# Mutating a nanobody against an archaeal Hsp90 activator homologue

A tryptophan on a β-strand is the most distinctive residue of this site, which it shares with an isoleucine, a tyrosine, valines, and several glutamates and lysines. The target is the Activator of Hsp90 ATPase homologue 1/2-like C-terminal domain-containing protein from a Candidatus Lokiarchaeota archaeon, and the binder is a 113-residue nanobody. Every structure here, like every gain, loss or tie, was computed rather than measured.

Target sequence: MPKIAGNIKIETNPEKIYNILTDGEQTVKWNPIVNEITVLEEHKYLLKSTIGDMTINKIESVKDVYIKWRMEQSDLHSMGYILEEKLPISKVELWVEFEDKKFKKQFKEAANLTLEGLKKYIDYIEAGGNILEYKKQ

Starting nanobody: DVQLVESGGGLVQPGGSLRLSCAASESIIRSNIMAWYRQGPGEQRELVAVILLTLKTHYADSVKGRFTISRDNAKNMVYLLMSNLRPEDTAVYYCNRLPGTPWGQGTQVTVSS

The two are predicted to dock like this:
Amino acid sequence: MPKIAGNIKIETNPEKIYNILTDGEQTVKWNPIVNEITVLEEHKYLLKSTIGDMTINKIESVKDVYIKWRMEQSDLHSMGYILEEKLPISKVELWVEFEDKKFKKQFKEAANLTLEGLKKYIDYIEAGGNILEYKKQ
Amino acid sequence: DVQLVESGGGLVQPGGSLRLSCAASESIIRSNIMAWYRQGPGEQRELVAVILLTLKTHYADSVKGRFTISRDNAKNMVYLLMSNLRPEDTAVYYCNRLPGTPWGQGTQVTVSS
Repeated sequence: MPKIAGNIKIETNPEKIYNILTDGEQTVKWNPIVNEITVLEEHKYLLKSTIGDMTINKIESVKDVYIKWRMEQSDLHSMGYILEEKLPISKVELWVEFEDKKFKKQFKEAANLTLEGLKKYIDYIEAGGNILEYKKQ
Repeated sequence: DVQLVESGGGLVQPGGSLRLSCAASESIIRSNIMAWYRQGPGEQRELVAVILLTLKTHYADSVKGRFTISRDNAKNMVYLLMSNLRPEDTAVYYCNRLPGTPWGQGTQVTVSS
């Protein structure tokens, strides 16, 4: 199964990053790829995104370290995050497994935009920004 | 893309102990979070234990206090010391880095009297 990964460094601790990433409803505030999110049940969401509509379900996690999401109704099979503390920063890896190699460039670009969006959001918060006023771009 | 070789499984009585070993490439064990998974008969593969490069550990509730994950980066080894084994611990045990595909062959642990 084809696979891609991206990495970014964020000046905060892994706990803050983990709490943001596991809050599925918050995703629409920061992730430029996600247009809408609907809660289906605990840890299960319907996403409307620039790379297609899909159902996502959190199937595996280790607090402050690792999250795995399973995708349904999509060429995406699974995706997740690995968090590594490297004081004063955290390294965030986003990995994606998918069915058809032809989507490799599209999904790599989407992964990079997701990571950049996450960093912008967290940097805003760390600088004392008001979350209620945040506008993603 | 990664070769991970599990070993140390076997047949053991309830209450017994085993130490599983995982040989990993130097580049993988130094840069990644290492984990043990298991898959029982007719079950899905489940995460059992995790060890970070910082040596911080995390365990599934079903094995807390009985299992200990450790790593020896100089030897490129990851271990799972299993104590007070129970019949429900019977499974094929897999070592992997997070995130991990493809899977190795695993090592069978059978707990039976």

Residues are numbered sequentially along each chain, not by an antibody scheme. In the starting model, the binder's CDR3 laid Pro99 against target Trp95 and Ile82, and Leu98 against target Tyr66. Binder Ile33, Leu52 and His58 met target Ile82, Val65 and Val62, respectively, while framework Tyr37 and Leu47 contacted target Glu60. Each trial mutated the parent sequence, meaning the best nanobody up to that point.

1. The first trial was Gly100→Trp + Pro102→Glu, in CDR3. The glycine had only grazed target Lys3, and the proline had no lasting contact. The pair was predicted to help binding and was carried forward. Trp100 lay against target Lys3, Trp95 and Glu97, and Glu102 formed a salt bridge with that lysine. Added buried surface and charge pairing were both plausible contributors, but the trial did not separate them.

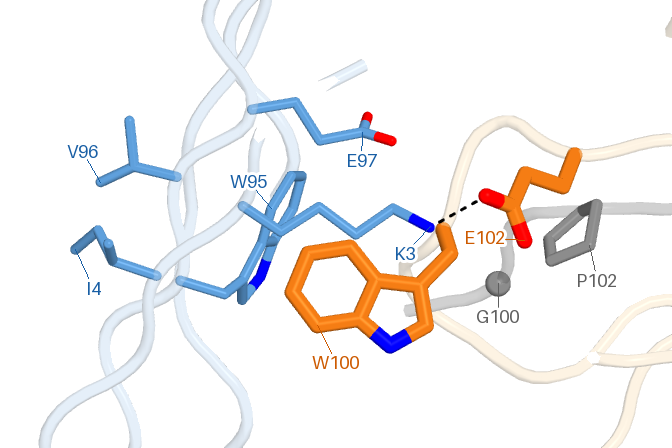
Gly100→Trp + Pro102→Glu, with old side chains in gray, new ones in orange, and target residues including Lys3, Trp95 and Glu97 in blue. In every panel, a dashed line is a polar contact in that particular model; a bond that most other predictions lack is treated as absent in the text.

2. Pro99→Arg replaced the CDR3 ring that now rested on target Tyr66, Ile82 and Trp95. Predicted binding was flat against the parent sequence, which stayed as it was. Arginine kept the Ile82 and Trp95 contacts, gave up Tyr66 and paired with target Glu93, while the backbone of binder Leu98 gained a hydrogen bond to Trp95. Its aliphatic stem probably stood in for the ring, with gains and losses roughly cancelling.

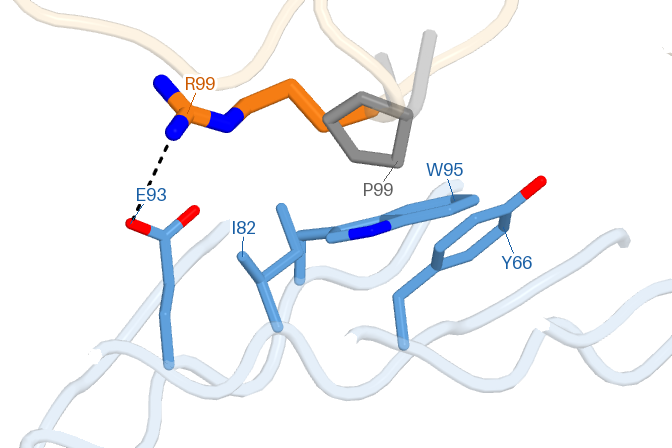
Pro99→Arg, with target Tyr66, Ile82, Glu93 and Trp95.

3. Pro99→Gly took the same ring away from target Tyr66, Ile82 and Trp95. For this binder, modelled association was strongly disfavored relative to the parent sequence, and the mutation was dropped. No reliable bound arrangement emerged. Glycine removes packing surface and frees the backbone, and presumably nothing in this particular sequence made up for that.

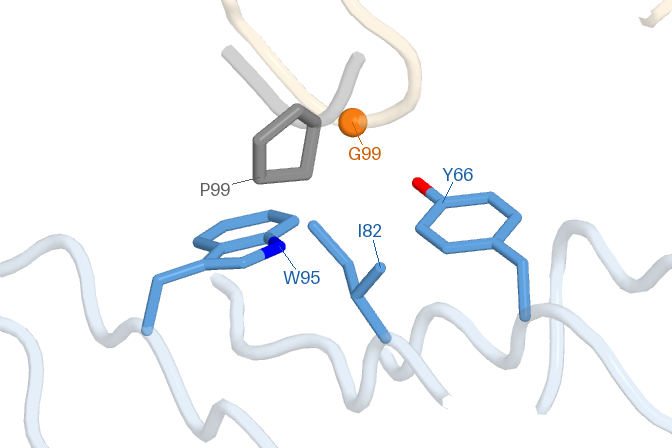
Pro99→Gly, with target Tyr66, Ile82 and Trp95.

4. Leu53→Lys changed a CDR2 residue that had no consistent partner on the target. The computed outcome was positive for binding, and the lysine was kept. It formed a salt bridge with target Glu84, suggesting that a long, positive side chain could use an acidic group to which leucine had nothing to offer.

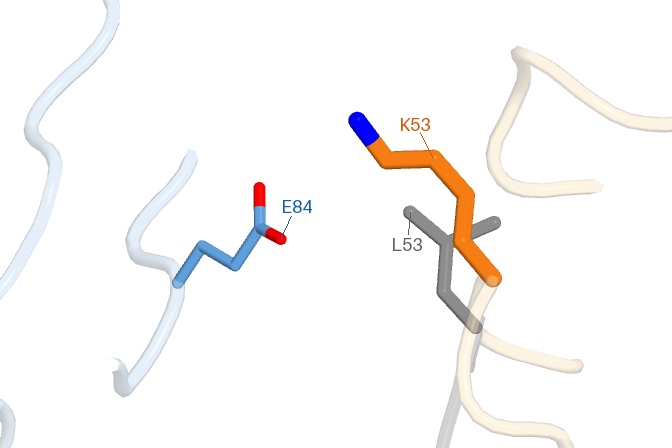
Leu53→Lys, with target Glu84.

5. Leu55→Gly + Pro99→Gly + Trp100→Gly touched both CDR2 and CDR3. Leu55 had made no regular contact. Pro99 had covered target Tyr66, Ile82 and Trp95, with its backbone hydrogen-bonded to target Lys68, and Trp100 had lain on target Lys3, Trp95 and Glu97. The mutations left the predicted hold far looser and were discarded. The binder could not be placed with confidence. Stripping neighboring CDR3 side chains was the likely cause, though a share for position 55 could not be excluded.

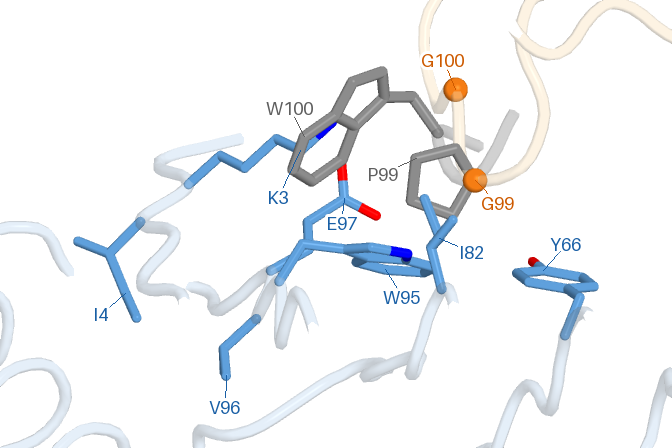
Pro99→Gly + Trp100→Gly, with target residues including Lys3, Tyr66, Ile82, Trp95 and Glu97.

6. Thr101→Val altered a CDR3 residue that hydrogen-bonded to target Lys68 and Glu97, reaching the latter through its backbone as well. Swapping in valine gave a much weaker predicted binder, so threonine stayed. Valine only brushed those residues. Binder Pro99 also lost target Tyr66 and Lys68, although binder Ile33 picked up target Val65 and Tyr66. Since valine is nearly threonine's shape, with a methyl in place of the hydroxyl, the result pointed to a need for hydrogen bonding at this charged spot.

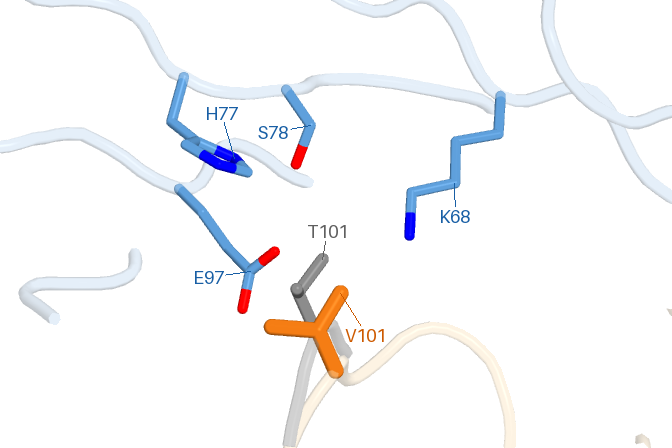
Thr101→Val, with target Lys68, His77, Ser78 and Glu97.

7. Next came Lys53→Phe + Pro99→Lys. Lys53 had paired with target Glu84, and Pro99 had contacted target Tyr66, Ile82, Trp95 and Lys68. The combination was predicted to hurt binding badly and was not kept. Phe53 hardly reached Glu84, while Lys99 lay on Ile82 and Trp95 and bridged to target Glu93. Binder Leu47 moved from target Glu60 to Tyr66, and binder Thr101 settled against target Glu97 but lost its bond to Lys68. Because arginine had been tolerated at 99 with similar contacts, the lost Glu84 salt bridge was the likelier culprit, though it was not tested alone.

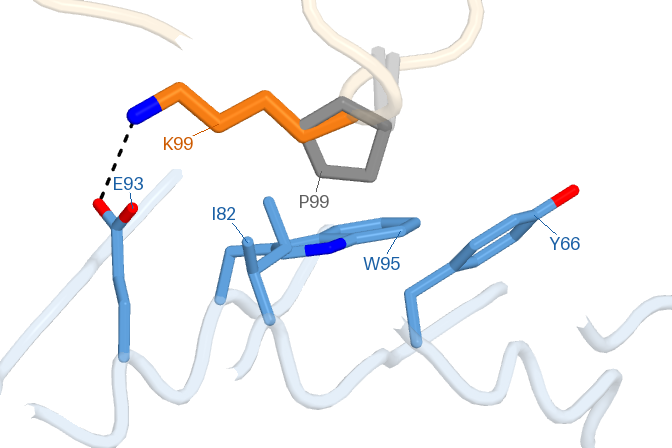
Pro99→Lys, with target Tyr66, Ile82, Glu93 and Trp95.

8. His58→Val + Trp100→Val replaced a CDR2 ring on target Val62 and the CDR3 indole on target Lys3, Trp95 and Glu97. Computed binding was sharply down against the parent sequence, which was retained. Val58 still met Val62, but Val100 merely skimmed target Lys3, Lys68 and Glu97. The binder shifted, its Pro99 leaving target Tyr66 and both Pro99 and Thr101 losing their hydrogen bonds to Lys68. Valine was perhaps too short to replace the indole, although either mutation could have driven the movement.

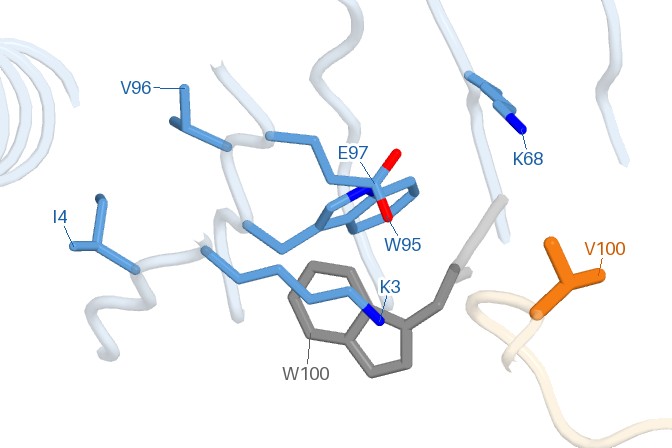
Trp100→Val, with target residues including Lys3, Lys68, Trp95 and Glu97.

9. Thr101→Ser trimmed a methyl from the residue bonded to target Lys68 and Glu97. For the binder carrying serine, predicted association was favored, and it became the parent sequence. Ser101 held Glu97 through both side chain and backbone, but neither it nor binder Pro99 still bonded to Lys68. This fitted the idea that the hydroxyl mattered, yet the contacts did not explain why serine beat threonine.

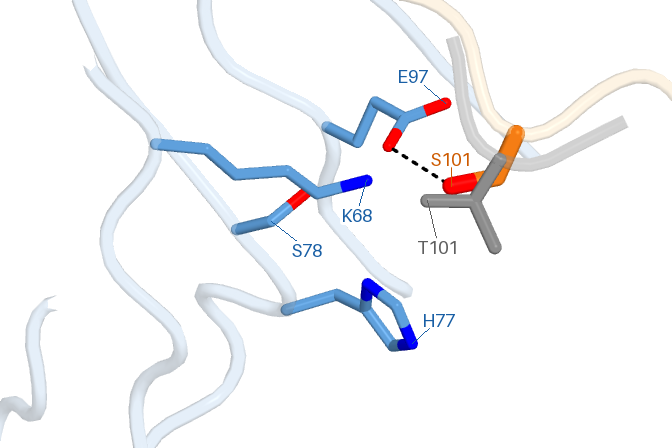
Thr101→Ser, with target Lys68, His77, Ser78 and Glu97.

10. Pro99→Gly + Ser101→Thr + Glu102→Pro rewrote much of CDR3. The proline had sat on target Tyr66, Ile82 and Trp95, the serine had bonded to target Glu97, and the glutamate had paired with target Lys3. The computed outcome was strongly negative for binding, and the set was rejected. There was no trustworthy model of the complex to inspect. Losing packing and a salt bridge together, while undoing the serine mutation, probably left the loop poorly anchored.

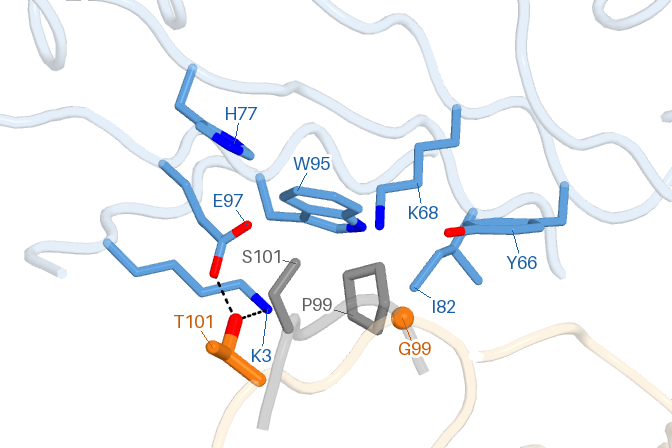
Pro99→Gly + Ser101→Thr, with target residues including Tyr66, Lys68, Ile82, Trp95 and Glu97.

11. Lys53→Arg exchanged the CDR2 partner of target Glu84 for another basic residue. It left the modelled hold about as it was, and the parent sequence kept lysine. Arginine preserved the salt bridge and also lay against the glutamate. In this arrangement the positive charge seemed to count for more than the group that carried it.

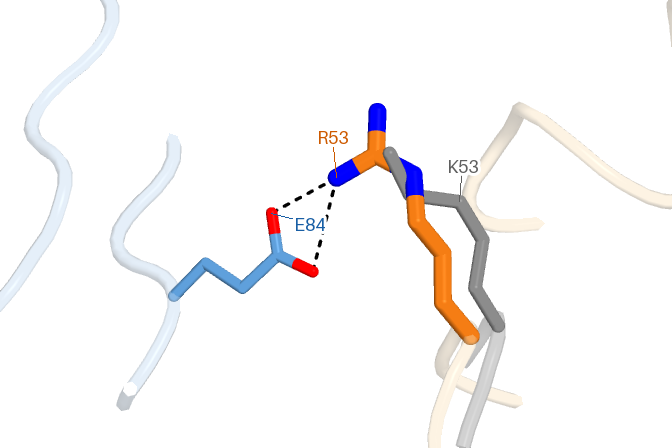
Lys53→Arg, with target Glu84.

12. Thr57→Pro changed a CDR2 position with no persistent target contact. Swapping in proline made a weaker predicted binder, and it was set aside. Proline did not engage the target either, so the contacts offered no explanation. Its restricted backbone and missing amide hydrogen may have disturbed the segment carrying binder His58.

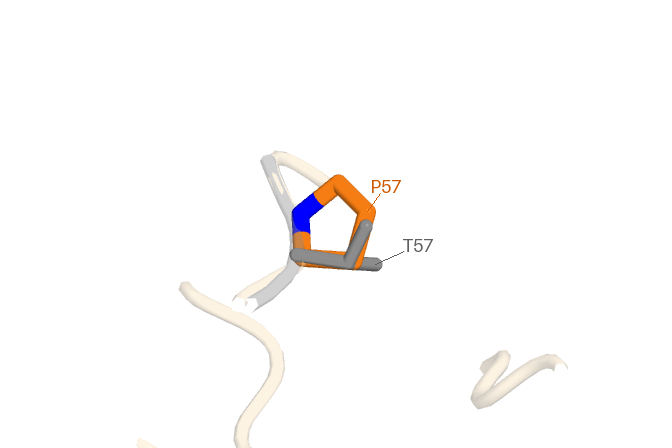
Thr57→Pro, with no target residue near enough to be drawn.

13. Ile33→Val + Lys53→Arg + Pro99→Gly involved all three CDRs. Ile33 had lightly touched target Val65 and Ile82, Lys53 had paired with target Glu84, and Pro99 had rested on target Tyr66, Ile82 and Trp95. Together they were predicted to help binding, and all were carried forward. The binder shifted on the target. Val33 met Ile82, the Gly99 backbone bonded to target Lys68, and Arg53 bridged target Glu84 and Glu93, adding a backbone hydrogen bond with Glu84 despite the like charge of target Lys91 nearby. Binder Arg97 also paired with Glu93, binder Leu98 reached Ile82, and binder Leu52 moved from Val65 to Glu84, while Trp100 left target Trp95 and Glu97. Alone, Arg53 had been neutral, and Gly99 had been very damaging in an earlier parent sequence. The gain therefore seemed to depend on context, perhaps because glycine allowed a repositioning that the new salt bridges could support.

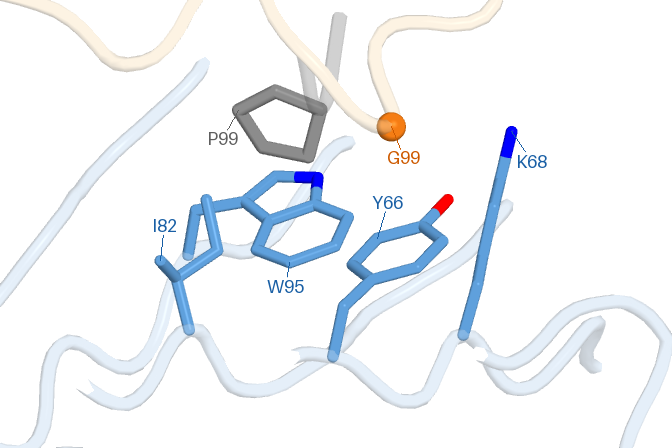
Pro99→Gly, with target Tyr66, Lys68, Ile82 and Trp95.

14. Leu52→Ile + Gly99→Phe changed the CDR2 leucine lying on target Glu84 and the CDR3 glycine whose backbone bonded to target Lys68. Predicted binding was far down against the parent sequence, and neither mutation was kept. No convincing placement of the binder was found. The shifted interface may have lacked room for a phenyl ring, or β-branching at 52 may have disturbed CDR2.

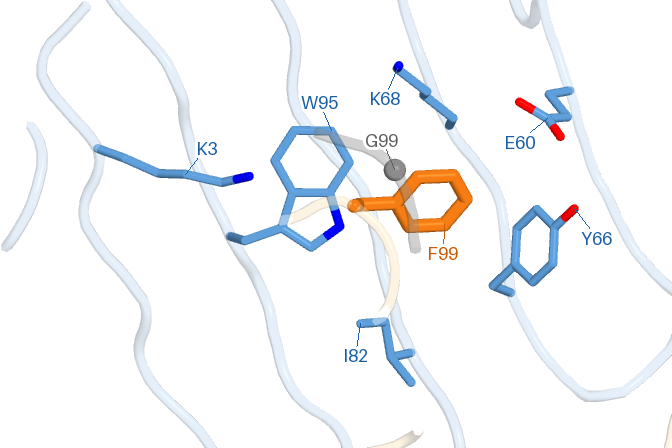
Gly99→Phe, with target residues including Tyr66, Lys68, Ile82 and Trp95.

15. Leu52→His + Trp100→His replaced the same leucine on target Glu84 and the tryptophan that now leaned on target Lys3. For this binder, computed association was strongly disfavored, and the parent sequence stood. The model was too uncertain to give new contacts. Histidine is more polar than either residue and may have packed less well, but the cost could not be assigned to one position.

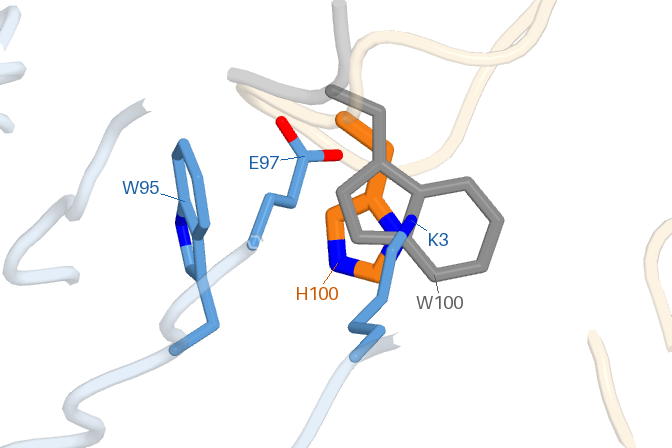
Trp100→His, with target Lys3, Trp95 and Glu97.

The best design overall came from trial 13 and carried Ile33→Val + Leu53→Arg + Pro99→Gly + Gly100→Trp + Thr101→Ser + Pro102→Glu. It was predicted to bind far better than the starting nanobody, with a confidently modelled interface.

Final nanobody: DVQLVESGGGLVQPGGSLRLSCAASESIIRSNVMAWYRQGPGEQRELVAVILRTLKTHYADSVKGRFTISRDNAKNMVYLLMSNLRPEDTAVYYCNRLGWSEWGQGTQVTVSS

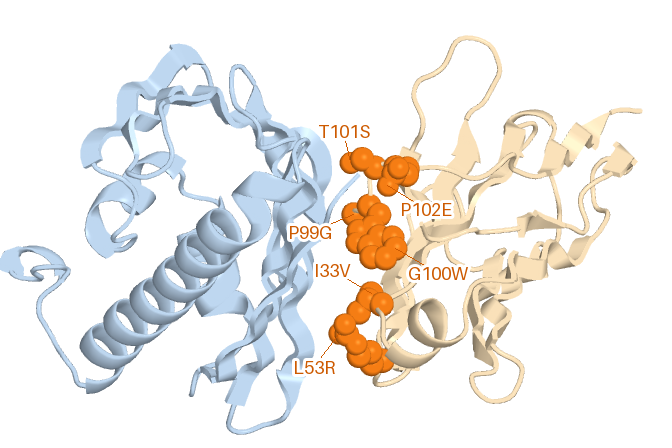
The whole final complex, with the target in pale blue, the binder in pale orange, and side chains that differ from the start as orange spheres.

For this target, the predictions favored a binder that matched the charges around a small hydrophobic patch. That meant a basic residue at binder position 53 for target Glu84, with Arg53 and binder Arg97 also reaching target Glu93 in the final arrangement. Position 101 did best with a small hydroxyl side chain, which in the final model bonded to target Lys68, Ser78 and Glu97. Tryptophan at 100 and glutamate at 102 were favored as a pair beside target Lys3. Aliphatic binder residues supplied packing, Val33 and Leu98 on the target's Ile82 and Tyr66 patch and Leu52 on its Glu84. Binder His58 covered target Val62 and Val65, and framework Tyr37 and Leu47 held target Glu60.

The predictions disfavored valine at binder position 101 and proline at 57, along with every tested combination that removed Trp100, Leu52 or the positive charge at 53. Position 99 depended on its surroundings: proline or arginine served in the earlier arrangement, whereas glycine was favored only in the company of Val33 and Arg53.